The target was a PRC-barrel domain-containing protein from Saccharothrix.

Target sequence: MDRTDLLYDCDLLDRHGERVGPVEELWLDGGRPLWAGVRTDNATTLVPIRGAQVRDRRLVVPVDKSEIEEAPRIGAELSEVEHVELHDHYGLTVPRQRLVRHERR

Starting antibody Fv, with VH and VL each numbered sequentially: VH: QVQLVQSGAEVKKPGSSVKVSCKASGYTLTSYYISWVRQAPGQGLEWMGRIDPLDDTTNYAQKFQGRVTITADKSTSTAYMELSSLRSEDTAVYYCAREVIIKSKGGRMRYWGQGTTVTVSS VL: QSVLTQPPSASGTPGQRVTISCSGSSSNIGAFAVNWYQQLPGTAPKLLIYDNNKRSRGVPDRFSGSKSGTSASLAISGLQSEDEADYYCAAQDDSLGELVFGGGIKLTVL

All structures and effects on binding were predicted from computer models, not measured.

The first trial changed VH tyrosine 32 to tryptophan, and predicted binding weakened greatly relative to the parent, the best design so far and here the starting one. In CDR-H1, Tyr32 had hydrogen-bonded to the backbone of target Glu70 and lain against target Ala71 and Pro72. The variant could not be placed reliably, so its contacts were unknown. Tryptophan is larger and lacks the hydroxyl, and probably could not reproduce that fit.

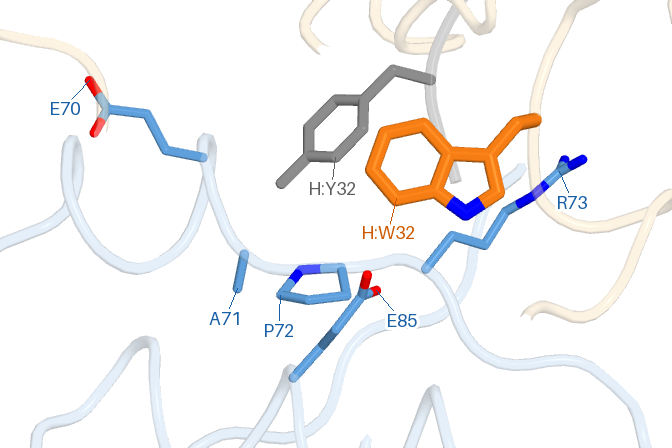
VH tyrosine 32 to tryptophan, with the old side chain in gray, the new one in orange, and target Glu70, Ala71, Pro72, Arg73 and Glu85 in blue. The close-ups each come from a single predicted structure, whose polar contacts are dashed; the discussion ignores those that don't recur across predictions.

With VH valine 100 changed to histidine, predicted affinity went down sharply. Val100, in CDR-H3, had rested against target Glu70, and the variant gave no dependable bound structure. A larger, polar ring may have been hard to accommodate where a compact aliphatic side chain had sat.

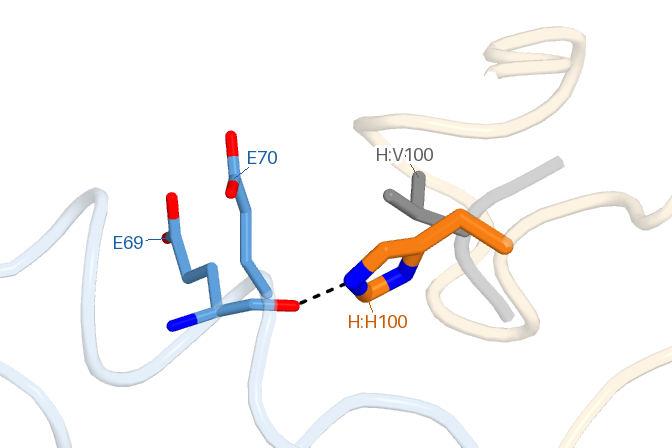
VH valine 100 to histidine, beside target Glu69 and Glu70.

A variant combining VH tyrosine 32 to asparagine with VH arginine 108 to methionine was modelled as a much weaker binder than the parent. Arg108, in CDR-H3, had formed salt bridges with Glu69 and Glu70 on a target helix. The new contacts were uncertain, but methionine has no charge to offer, and asparagine lacks the ring that had met target Ala71 and Pro72. Either loss could have been responsible.

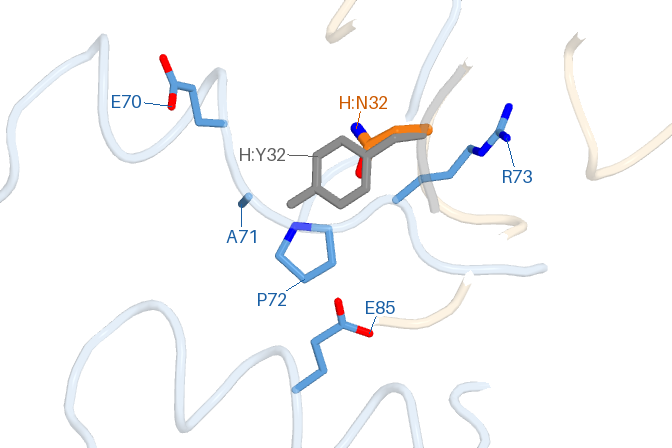
VH tyrosine 32 to asparagine, laid onto the parent's pose near target Glu70, Ala71 and Pro72.

Changing VH threonine 30 to valine together with VL arginine 57 to threonine was a predicted setback. VH Thr30 had made a backbone hydrogen bond to target Arg73, while VL Arg57 had no lasting contact. The variant's position on the target was unresolved, and since valine retains the same backbone groups, the contacts did not explain the decline.

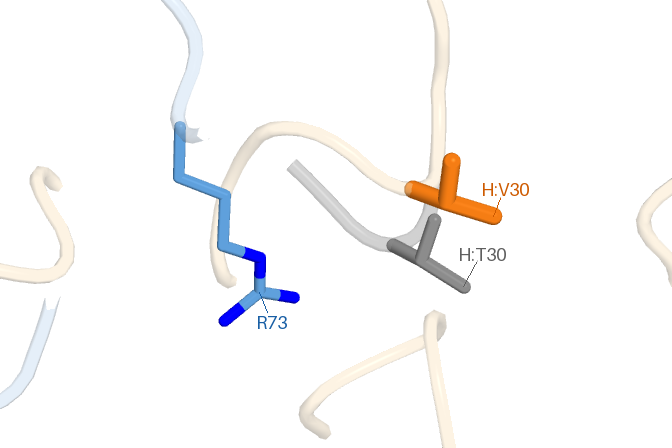
VH threonine 30 to valine, beside target Arg73.

The next trial paired VH isoleucine 102 to histidine with VH lysine 103 to tyrosine, and computed affinity declined steeply. Ile102 had nestled against target Asp41 and Glu69, and the backbone of VH Lys103 had hydrogen-bonded to target Asp41 and Asn42. No reliable complex emerged. Adjacent aromatic rings may have disturbed the close approach of CDR-H3 to this target loop, although their effects could not be separated.

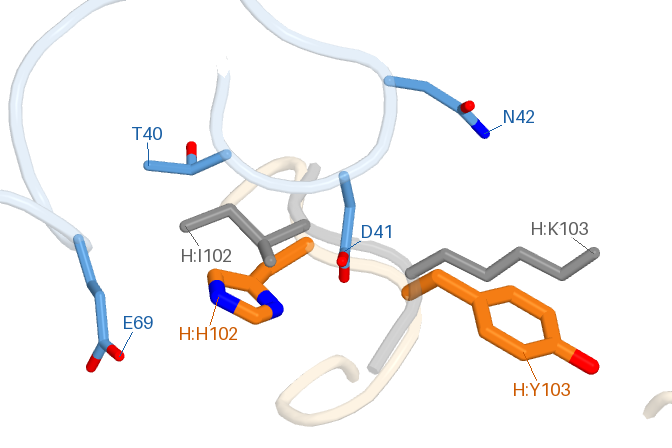
VH isoleucine 102 to histidine and lysine 103 to tyrosine, with target Thr40, Asp41, Asn42 and Glu69.

In the model, changing VH arginine 108 to lysine appeared to leave the antibody far worse at binding. The positive charge that had paired with target Glu69 and Glu70 remained, yet the variant had no well-defined binding mode. Charge alone was evidently insufficient. Arginine reaches farther and spreads its hydrogen-bond donors over a flat guanidinium group, which probably suited it to engaging both glutamates at once.

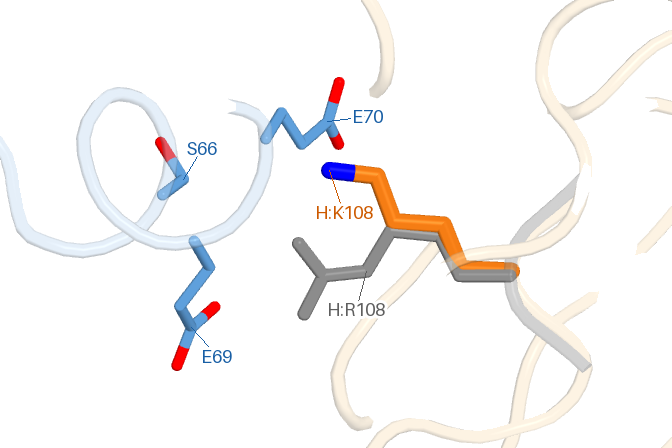
VH arginine 108 to lysine, laid onto the parent's pose near target Ser66, Glu69 and Glu70.

When VL leucine 99 was changed to isoleucine, predicted binding improved relative to the parent. Neither side chain at this CDR-L3 position touched the target consistently, although elsewhere VH Lys103 gained packing against target Asn42. Moving the side-chain branch may have adjusted the neighbouring loops, but no direct contact accounted for the gain. This variant became the parent.

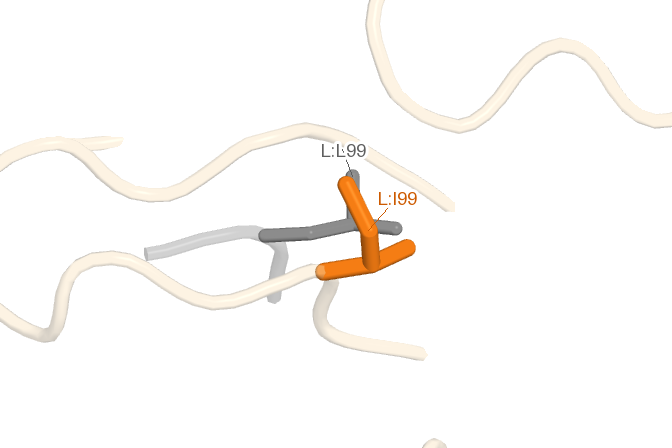
VL leucine 99 to isoleucine, with no target residue close enough to be drawn.

For the VH isoleucine 101 to valine variant, predicted affinity fell a long way. Ile101 had linked two target loops, bonding through its backbone to Asn42 and leaning against Arg73. The variant could not be positioned with confidence. Valine is shorter by only one carbon, which suggested that the full reach of isoleucine mattered for packing against target Arg73.

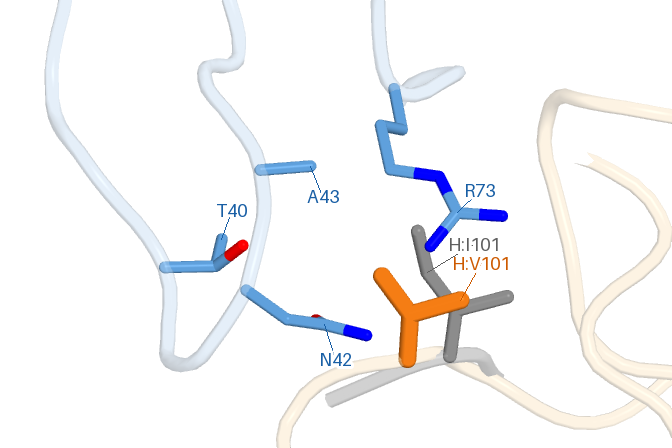
VH isoleucine 101 to valine, among target Thr40, Asn42, Ala43 and Arg73.

Built from the same parent, a variant with VH lysine 103 to tyrosine and VH serine 104 to tyrosine was predicted to be much the weaker binder. Lys103 had met target Asn42 through packing and a backbone hydrogen bond, while VH Ser104 had held target Asp41 with both backbone and hydroxyl. The new arrangement was uncertain. Bulky rings plausibly crowded these short-range bonds, but neither replacement was tested alone.

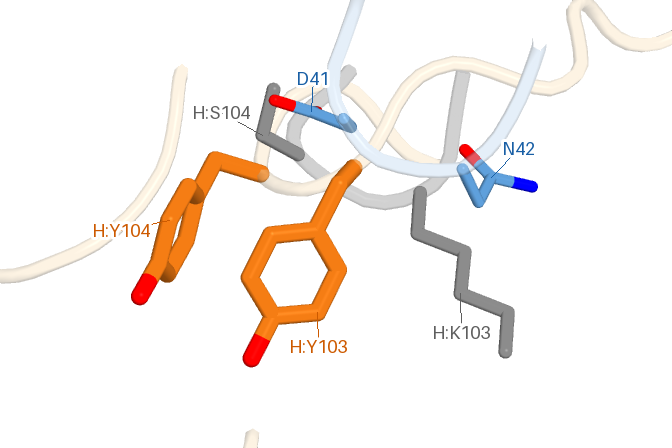
VH lysine 103 to tyrosine and serine 104 to tyrosine, laid onto the parent's pose beside target Asp41 and Asn42.

Combining VH aspartate 52 to tyrosine with VH valine 100 to histidine was a large setback in the predictions. Asp52, in CDR-H2, had formed a salt bridge with target Arg73 that neutral tyrosine could not supply, and no trustworthy structure was obtained. Because the histidine beside target Glu70 had already fared very poorly alone, the cost of losing that bridge remained unknown.

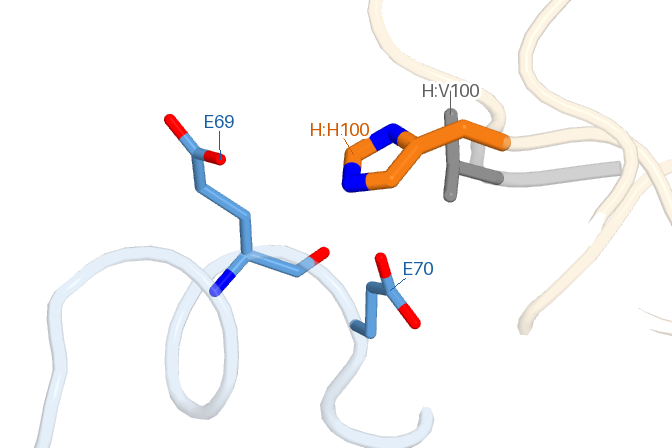
VH valine 100 to histidine, laid onto the parent's pose near target Glu69 and Glu70.

With VH threonine 30 changed to glutamine and VH lysine 105 to histidine, affinity in silico dropped far below the parent's. Lys105 had lain along target Glu69 and formed a salt bridge with it, whereas VH Thr30 had bonded to target Arg73 through the backbone. The variant's contacts could not be established. Histidine, shorter and mostly uncharged, would be a poor substitute in the salt bridge, though the glutamine may also have contributed.

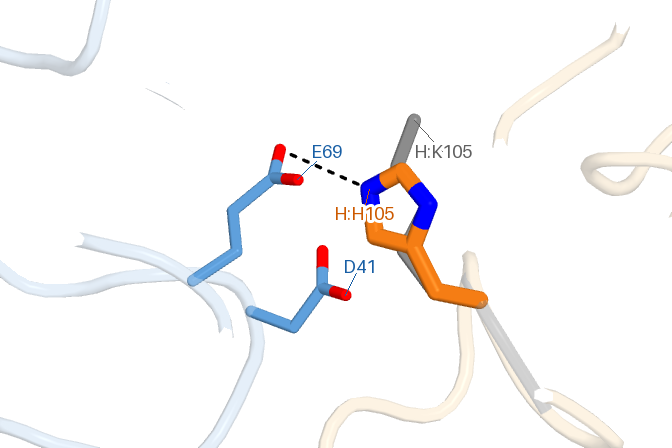
VH lysine 105 to histidine, beside target Asp41 and Glu69.

Changing VH glutamate 99 to serine and VH valine 100 to proline appeared, in the model, to leave the antibody better at binding. VH position 99 had no persistent target contact before or after, and VH Pro100 only grazed target Glu69 and Glu70. Elsewhere, VH Tyr33 gained a hydrogen bond to target Asn42. Proline, compact like valine and unlike histidine, may have steadied CDR-H3, while removing a negative charge may have eased the approach to an acidic surface. Neither could be credited separately, and both were carried forward.

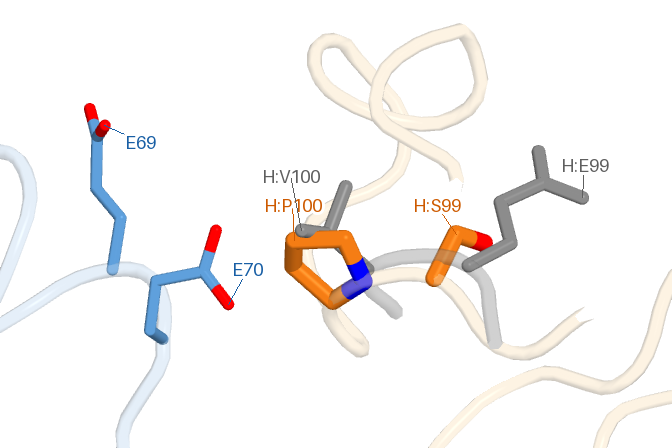
VH valine 100 to proline and glutamate 99 to serine, with target Glu69 and Glu70.

The following trial changed VL aspartate 51 to arginine, and predicted binding weakened greatly. Asp51, in CDR-L2, had sat close to the like-charged target Glu69, so simple electrostatics would have favored the replacement. Instead, the variant had no convincing placement, and the old contact offered no explanation. Arginine may have been too long, or unwelcome near VH Lys105 and Arg108, which already engaged that glutamate.

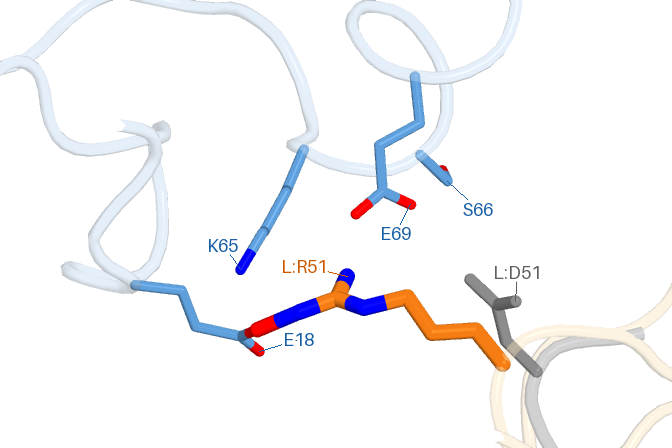
VL aspartate 51 to arginine, with target Glu18, Lys65, Ser66 and Glu69.

For the variant with VH tyrosine 33 to leucine and VH aspartate 56 to glycine, predicted affinity went up. VH Leu33 gave up the hydrogen bond to target Asn42, and VH position 56 had no regular contact in either form. The gains lay elsewhere: VH Arg108 hydrogen-bonded to the backbone of target Ser66, VL Lys54 settled against that serine, and VH Arg110 added packing against target Glu70. The replacements, whose separate roles were unknown, may have let the antibody sit more snugly on the helix. Both passed into the parent.

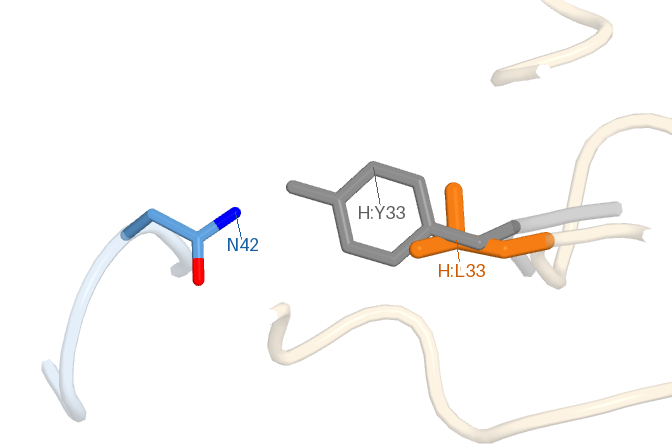
VH tyrosine 33 to leucine, beside target Asn42.

A variant built from this parent with VH tyrosine 32 to methionine and VH arginine 110 to asparagine was computed to be a far weaker binder. Tyr32 had covered target Glu70, Ala71 and Pro72 and bonded to the Glu70 backbone, while VH Arg110 had formed a salt bridge with the same glutamate. The new interface was unresolved. Methionine lacks the hydroxyl and asparagine the charge, so either could have loosened the hold on target Glu70.

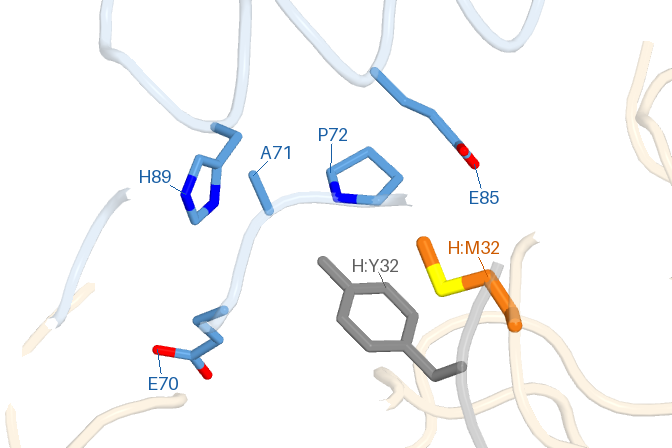
VH tyrosine 32 to methionine, with target Glu70, Ala71, Pro72, Glu85 and His89.

The best design overall carried VH Leu33, Gly56, Ser99 and Pro100 together with VL Ile99. It was predicted to bind far better than the starting design, and its interface was modelled with moderate confidence.

Final sequence: VH: QVQLVQSGAEVKKPGSSVKVSCKASGYTLTSYLISWVRQAPGQGLEWMGRIDPLDGTTNYAQKFQGRVTITADKSTSTAYMELSSLRSEDTAVYYCARSPIIKSKGGRMRYWGQGTTVTVSS VL: QSVLTQPPSASGTPGQRVTISCSGSSSNIGAFAVNWYQQLPGTAPKLLIYDNNKRSRGVPDRFSGSKSGTSASLAISGLQSEDEADYYCAAQDDSLGEIVFGGGIKLTVL

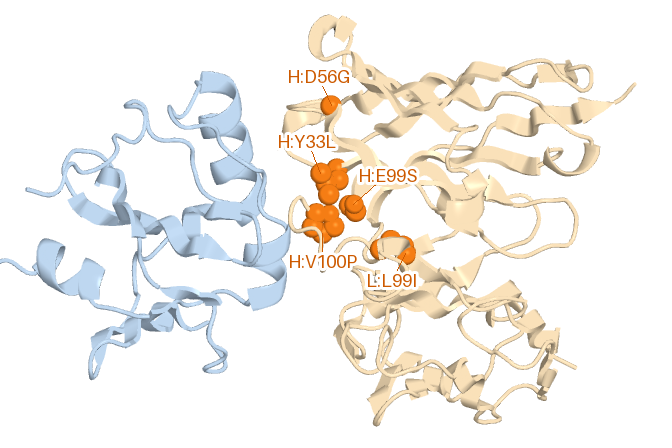
The final complex, with the target in pale blue, the antibody in pale orange, and side chains that differ from the start as orange spheres.

The predictions favored an antibody that met target Glu69 and Glu70 with long, positive side chains at VH 105, 108 and 110, with arginine clearly preferred to lysine at 108. They favored tyrosine at VH 32 against target Glu70 to Pro72, isoleucine at VH 101 against target Ala43 and Arg73, and a compact residue at VH 100. VH Ile102, Lys103 and Ser104 followed the target loop at Asp41 and Asn42, and VH Asp52 paired with target Arg73, although these, like VH 105 and 110, were only altered in combinations. VH Thr28 and Ser31 hydrogen-bonded to target Glu85 and went untested.

The predictions argued against adding aromatic rings to CDR-H3, removing its positive charges, or placing arginine at VL 51. Even conservative replacements at central contacts were costly in the models, and the gains came mostly from positions at the edge of the interface or outside it, with the main contact residues left intact.